The target is Stage 0 sporulation protein A homolog.

Target sequence: MALIYIVEDDESIREIETIALKNSGHMVGAFGSSKEFFKKLDEILPDLVLLDVMLPDESGYDIIKKLRLNSATKRLPVIMVTAKSTELDMIKGLEDGADDYIKKPFSVMELITRVKALLRRTETDEAGVLDVGEIELNHERHAVTVSGKQVELTFKEYELLRYLMANKNIVLSRDSIVLKVWGTEFEGESRTVDMHIKTLRQKLGDAGSRIRTVRNVGYVIE

Starting binder sequence: MNEEIYELLKGLSIEELRELAMNFRRSAERRKASNGPYDPDVEMFEEFIEVLEPLIREKEREQ

Here is the predicted structure of the unmutated complex.
């Protein structure tokens, strides 16, 4: 499950892209303009952007340039959607920074397949051993140890810990945690995160103090 | 019929399907007026309409 942003001015194409990606198990934010996209981007970063070249307020090429100049978004996976095959060579020659492209007209299967392949590639780069002090998480083994002793976590406690450790020293808001660990279909109470933090801290023993509460904001692991 | 499109759409309500079909017809006409009948978006909209229309008729028969 990933958060995917779609930037597409045609409401019908935007709806089809949204339906296709949600049906594949992804969360989707969809925007009709560059302005709406950047406004939301400042609040929550996605895992991938599907970006139309032709937008009413700004070229998709200009958007990629902005993304690559900003340290927070310069590695963000981007798939371009374009009607022109000959422009593909120009895009690559201009060092546009796109990771893949889709030519219009496109099939739903092509869209889904290219998104899946790009997300798999970036996930592999993040797969591995995470550590924060005495806490070690090996994602390939789905194993968590504290000072070498294995700790048994529920699925949600594991995913919560992994998200915190992957972002060590970064304060994560409750909203970002809910979205990343529980997804957009979560309709539970807001304090579900706080309850899982509590049980996670307890299971980590003395190492649980590495998970710090930032009052009125969220949590950080240090 | 494009089976991938059918599988995505078959779970929608008849009202949702009718709205999509209307929106796609409107988008196709808009694009033809601006860019001509061979615009790639027009081709894509028409492909979806070809799936939507039979699906709507199928759901109407089930009522």
């Amino acid at each position: 499950m990933a958060l995917i942003y779609i930037v597409e001015d045609d409401e019908s194409i935007r709806e089809i892209e949204t339906i296709a990606l949600k049906n594949s198990g992804h969360m989707v934010g969809a925007f009709g303009s560059s302005k709406e996209f950047f406004k939301k981007l400042d609040e929550i970063l996605p895992d991938l952007v599907l970006l139309d070249v032709m937008l009413p307020d700004e070229s998709g090429y200009d958007i990629i340039k902005k993304l690559r100049l900003n340290s927070a978004t310069k590695r963000l996976p981007v798939i371009m959607v374009t009607a022109k095959s000959t422009e593909l060579d120009m895009i690559k020659g201009l060092e546009d920074g796109a990771d893949d492209y889709i030519k219009k007209p496109f099939s739903v299967m092509e869209l889904i397949t290219r998104v899946k392949a790009l997300l798999r590639r970036t996930e592999t780069d993040e797969a591995g051993v995470l550590d924060v002090g005495e806490i070690e998480l090996n994602h390939e083994r789905h194993a968590v140890t504290v000072s070498g002793k294995q700790v048994e976590l529920t699925f949600k406690e594991y995913e919560l810990l992994r998200y915190l450790m992957a972002n060590k020293n970064i304060v994560l808001s409750r909203d970002s945690i809910v979205l990343k660990v529980w997804g957009t279909e979560f309709e539970g109470e807001s304090r579900t995160v706080d309850m899982h933090i509590k049980t996670l801290r307890q299971k980590l023993g003395d190492a649980g103090s590495r998970i710090r509460t930032v009052r009125n904001v969220g949590y950080v692991i240090e | 019929m494009n089976e991938e499109i059918y599988e995505l759409l078959k779970g929608l309500s008849i009202e949702e399907l009718r709205e999509l079909a209307m929106n796609f017809r409107r988008s196709a006409e808009r694009r033809k007026a601006s860019n001509g009948p061979y615009d790639p978006d027009v081709e894509m909209f028409e492909e979806f309409i070809e799936v939507l229309e039979p699906l709507i008729r199928e759901k109407e028969r089930e009522q």

All structures and effects described here are computed predictions, not measurements, and real binding may differ.

The first variant makes two changes, E4D and N23L. In the starting binder, E4 in helix 1 rests against target M109, and N23 in helix 2 only grazes target S12. When you put both into the binder, predicted affinity for the target rises. D4 keeps the contact with M109, while L23 lies against target E11, S12 and E15. Target V108 now meets binder I5 instead of L8. Leucine may help by covering the carbon stems of the two glutamates, though neither change is tested alone. This variant becomes the parent sequence, on which further changes are made.

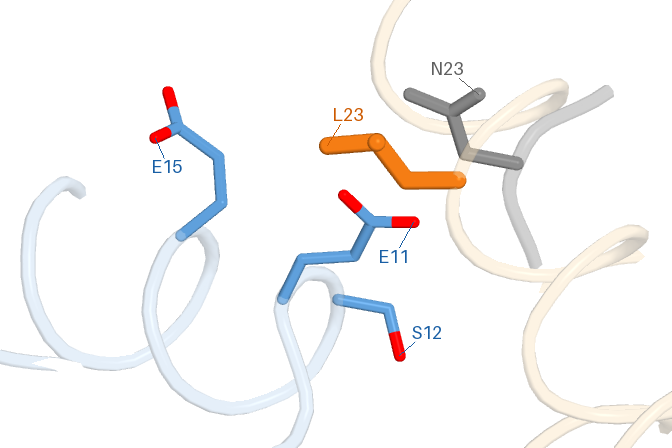
N23L beside target E11, S12 and E15, with the old side chain in gray, the new one in orange and the target's residues in blue. Each close-up shows one of several predicted models, with close polar atoms joined by dashes; a bond that most other predictions lack is treated as absent in the text.

Next is F24E, in helix 2, where the phenylalanine sits against target S12 and I16. Swapped into the parent sequence, this change is predicted to impair binding severely. The binder can no longer be placed reliably on the target. The likely reason is that glutamate takes away the ring covering I16 and brings a charge to a nonpolar surface, where little repays the loss of its surrounding water.

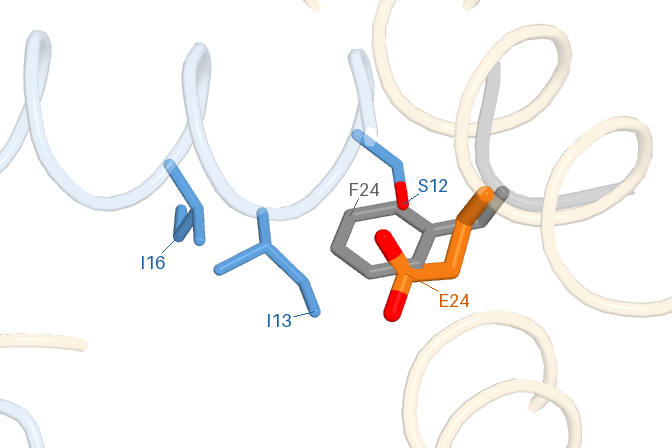
F24E laid onto the parent's pose, with target S12, I13 and I16.

Now take L20P together with F48Y. L20 in helix 2 touches target E15 and I19, and F48 in helix 3 touches target I16. With this pair, the modelled affinity of the binder falls sharply, and no dependable complex emerges. Proline lacks the backbone NH that a helix uses for hydrogen bonding, and tyrosine adds a polar hydroxyl to a nonpolar contact. Either could be responsible.

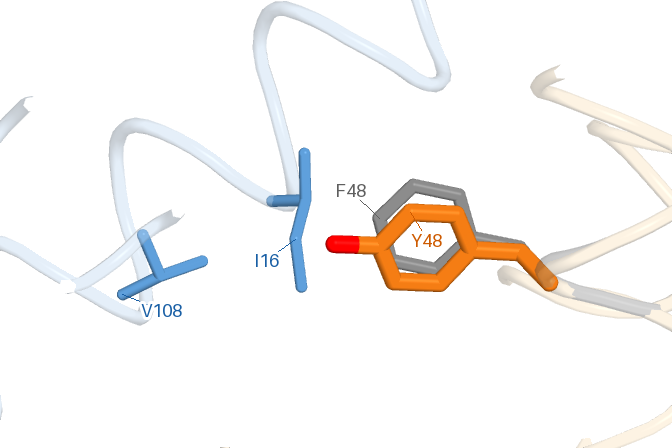
F48Y laid onto the parent's pose, with target I16 and V108.

The next variant combines L23H and M44F. Binder L23 lies across target E11, S12 and E15, while M44 in helix 3 meets target I13 and P105. When you put these changes into the binder, predicted affinity drops steeply. The binding arrangement is too uncertain to read new contacts from it. Histidine is more polar than leucine, and a rigid phenyl ring may not fit where flexible methionine does, but the two effects cannot be separated.

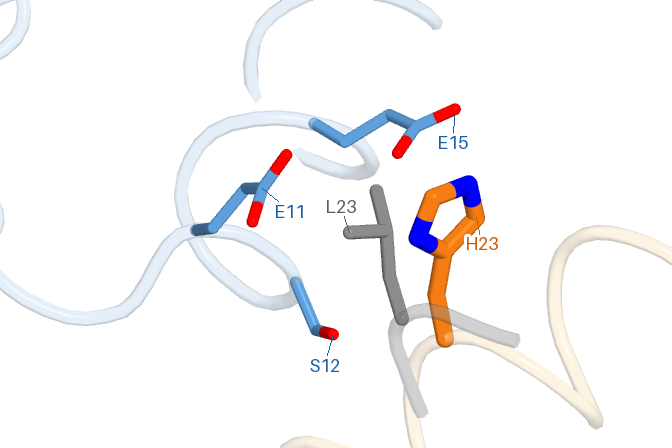
L23H with target E11, S12 and E15.

Consider I5S with L20R. I5 in helix 1 contacts target I16 and V108, and binder L20 contacts target E15 and I19. Swapped into the parent sequence, the pair greatly weakens modelled binding, leaving no well-defined complex. Serine gives up most of isoleucine's nonpolar surface. Arginine could in principle pair with target E15, but it also brings a charge close to I19. Lost hydrophobic packing at one or both sites is a plausible cause.

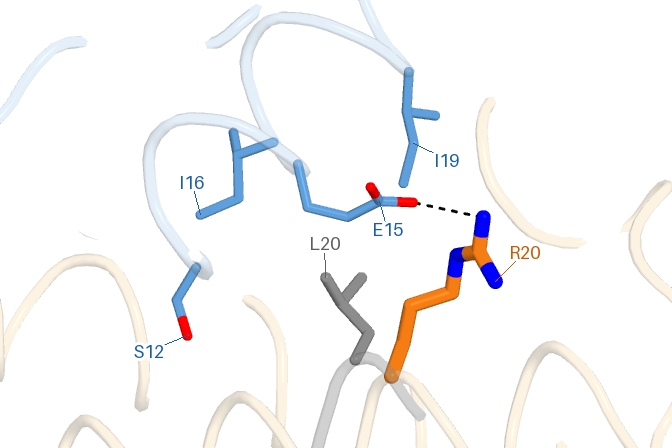
L20R with target S12, E15, I16 and I19.

E7M alters a helix 1 glutamate that has no consistent contact with the target. With this change, the predicted affinity of the binder stays about where it was. The methionine finds no steady partner either, which probably explains why so little happens. The parent sequence still carries only E4D and N23L.

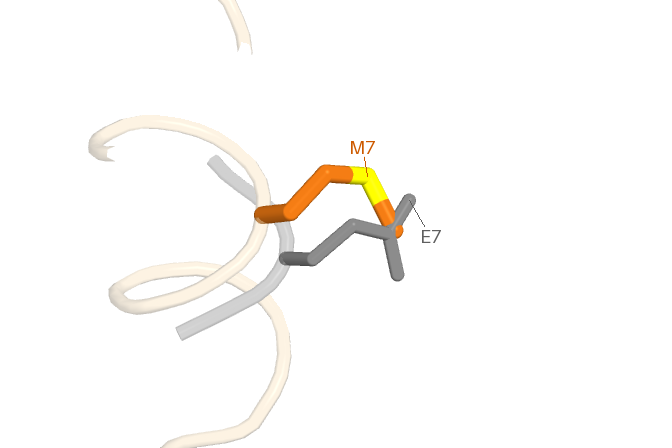
E7M, with no target residue near enough to be drawn.

S27Y and F48M come next. S27 in helix 2 forms hydrogen bonds with target D10 and S12, and binder F48 leans on target I16. When you make both changes, computed affinity falls a long way, and the binder's position on the target becomes uncertain. Tyrosine has a hydroxyl too, but holds it at the end of a large ring that probably cannot fit in serine's place. Losing the aromatic ring at position 48 may also cost something.

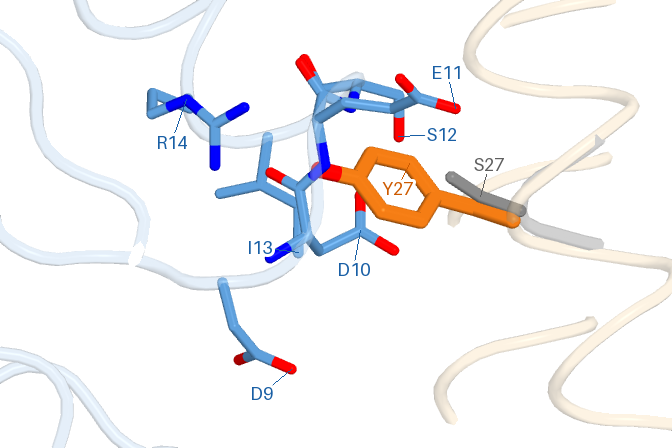
S27Y laid onto the parent's pose, with target residues D9 through R14.

D41M replaces a helix 3 aspartate that only brushes target A83 and K104. Swapped into the parent sequence, the change boosts predicted binding. M41 settles against target K104 and P105, and its long nonpolar side chain plausibly suits the lysine's carbon stem and the proline ring. The gain comes despite losses elsewhere: binder I5 leaves target V108, binder M44 leaves target I13, and the salt bridge from binder R30 to target E11 breaks. D41M joins the parent sequence.

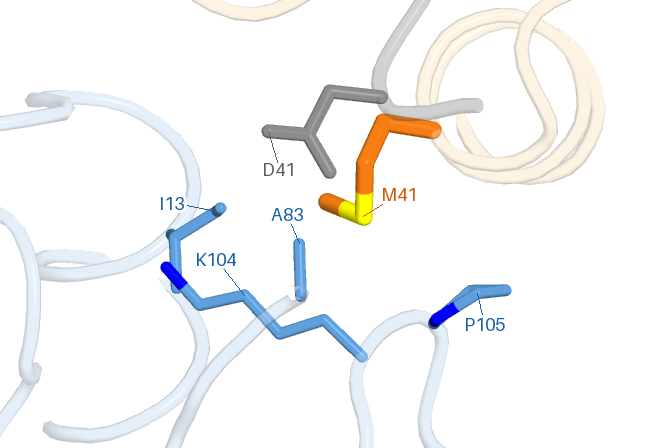
D41M with target I13, A83, K104 and P105.

F24E is now tried on this updated parent, where binder F24 still covers target S12 and I16. With F24E, the expected affinity of the binder falls sharply. The binder is modelled in a different orientation, with E24 just skimming target S24, V108 and I112. This suggests that the original arrangement depends on the phenylalanine, even with M41 present.

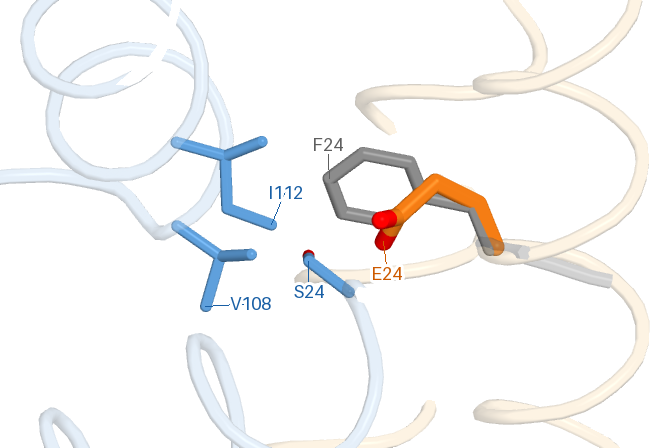
F24E with the parent binder laid onto the variant's pose, showing target S24, V108 and I112.

The following variant pairs L8W with L20M. L8 in helix 1 sits among target I16, I19, A20, N23 and V108, and binder L20 touches target E15 and I19. When you put the pair into the binder, predicted affinity falls heavily. No trustworthy binding geometry is found. Tryptophan may be too bulky for the space that leucine fills, although the methionine at position 20 could share the blame.

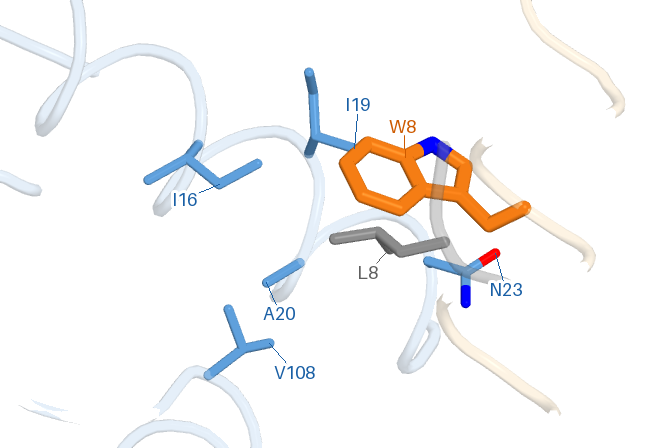
L8W laid onto the parent's pose, with target I16, I19, A20, N23 and V108.

L8R changes only that leucine, amid the same target residues. Swapped into the parent sequence, it is expected to impair binding badly, and the prediction settles on no clear complex. The target surface here is mostly nonpolar, and none of the leucine's partners is acidic. Arginine probably suffers for both its length and its unpaired charge.

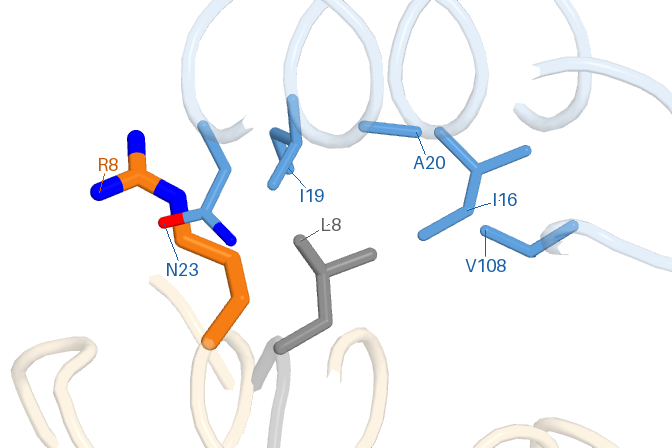
L8R laid onto the parent's pose, with target I16, I19, A20, N23 and V108.

Now combine E7M in helix 1 with R31Y in helix 2. Neither of the old residues has a lasting contact with the target. With these changes, the predicted affinity of the binder rises greatly. Y31 forms a hydrogen bond with target D10, while M7 only grazes target N23. Binder M44 and F45 both gain contact with target I16, and F45 also reaches target S12. Meanwhile, binder L8 loses target I19, and binder S27 loses its hydrogen bond to D10.

Tyrosine's hydroxyl is a good donor to a carboxylate, and E7M alone made little difference on an earlier parent. R31Y is therefore the likelier source of the gain, though it is not tested by itself. Both changes enter the parent sequence.

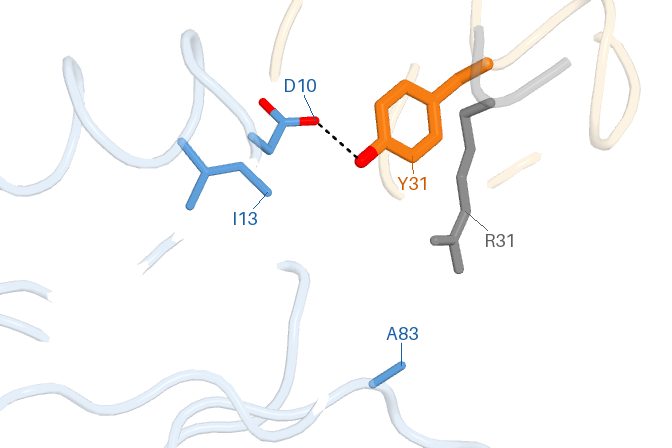
R31Y with target D10, I13 and A83.

Next are L8V and E15P. Binder L8 now touches target A20, N23 and V108, while the binder's own E15, in helix 2, has no regular target partner. When you put both into the binder, modelled affinity roughly holds. V8 meets target I19, A20 and V108, binder L12 gains contact with I19, and P15 stays out of the interface. Valine seems to preserve enough nonpolar packing, and proline is probably tolerated because it lies near the start of its helix. Neither change is kept.

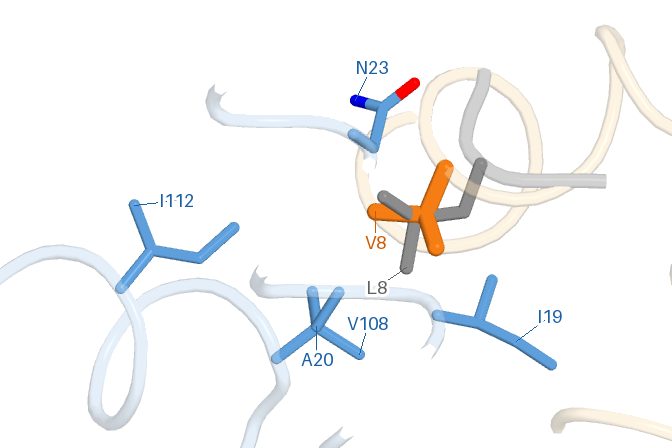
L8V with target I19, A20, N23, V108 and I112.

Another variant joins L8V to F24E. In the parent, L8 contacts target A20, N23 and V108, and F24 contacts target S12 and I16. Swapped in together, the changes strongly impair predicted binding, and the binder has no reliable placement. F24E is the likely cause, given its effect alone on earlier parents.

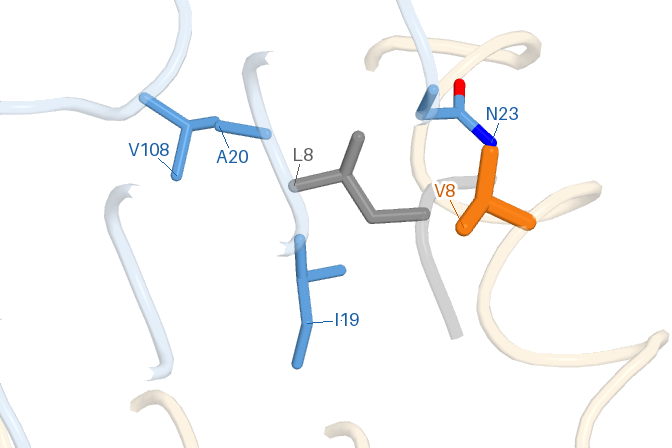
L8V laid onto the parent's pose, with target I19, A20, N23 and V108.

L8V is then made alone, shortening the side chain that faces target A20, N23 and V108. With L8V, the computed affinity of the binder stays about level. V8 touches target I19, A20 and N23, and binder L12 again reaches I19, perhaps making up for the smaller residue. Position 8 thus appears to accept a modest aliphatic side chain of either size. The parent sequence keeps leucine.

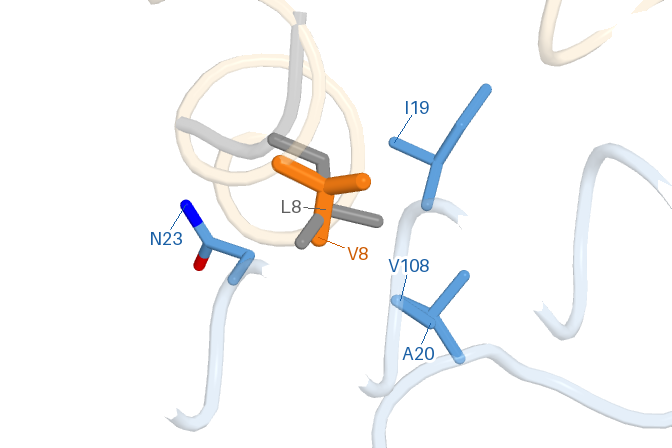
L8V with target I19, A20, N23 and V108.

F24E is also made alone on the current parent, replacing the ring that lies on target S12 and I16. When you put it into the binder, predicted affinity plunges, and no convincing complex forms. The contacts gained elsewhere apparently cannot compensate for a charge in place of this ring.

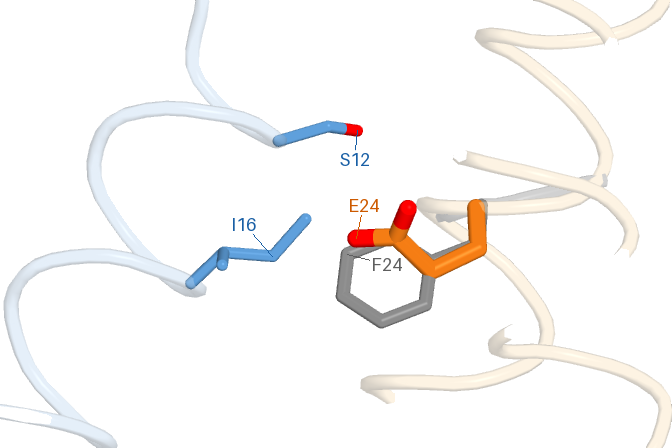
F24E laid onto the parent's pose, with target S12 and I16.

Take E3M in helix 1 with Y38G in a loop. Neither old residue engages the target consistently. Swapped into the parent sequence, these changes leave predicted binding essentially unaltered. Binder L9 picks up a contact with target I19, but M3 and G38 remain outside the interface, which probably explains the tolerance. The parent sequence is retained.

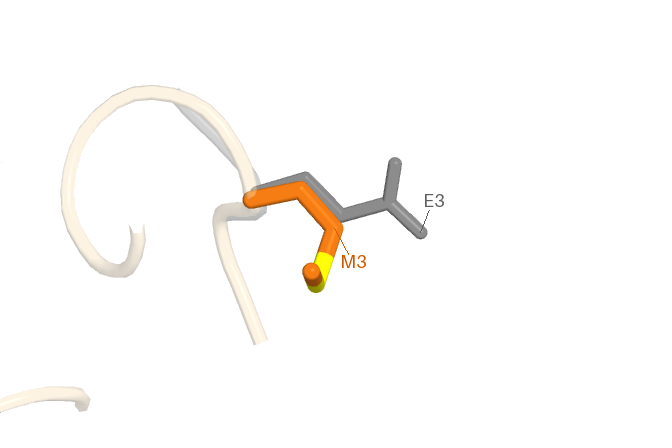
E3M, with no target residue near enough to be drawn.

The best design overall carries E4D, E7M, N23L, R31Y and D41M, and it is predicted to bind far better than the starting binder.

Final binder sequence: MNEDIYMLLKGLSIEELRELAMLFRRSAERYKASNGPYDPMVEMFEEFIEVLEPLIREKEREQ

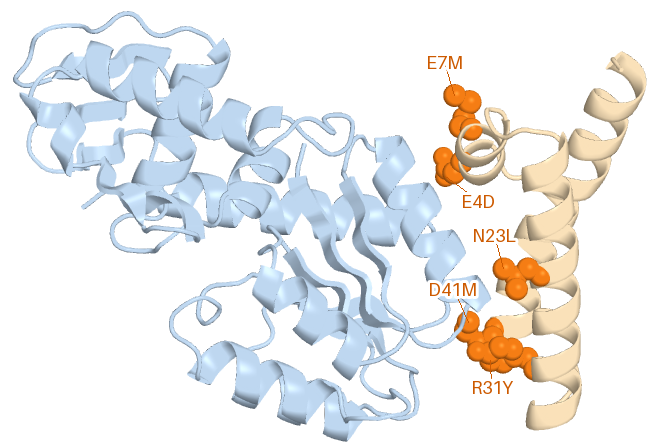
The whole final complex, with the target in pale blue, the binder in pale orange and the side chains that differ from the start as orange spheres.

For this target, the predictions favor a hydrophobic center on the binder. F24, F45 and F48 gather around target I16, with F45 also covering I13 and F48 reaching V108. Beside them, binder P40, M41 and M44 lie along the target loop from K104 to F106, where methionine at position 41 does better than aspartate despite the nearby lysine. Aliphatic residues extend this surface: leucine or valine at position 8 against target A20 and its neighbors, L20 against target E15 and I19, and L23 across target E11, S12 and E15.

At the polar edge, the favored design has a small hydrogen-bonding residue, S27, at target S12. Target D10 takes a hydrogen bond from binder Y31 and a salt bridge from binder R30. Binder positions 3, 7, 15 and 38 appear more forgiving.

The predictions most clearly disfavor charge in the nonpolar contacts, as with glutamate at binder position 24 or arginine at 8. With less certainty, because these changes came in pairs, they also argue against bulky rings at 8 and 27 and against proline or arginine at 20.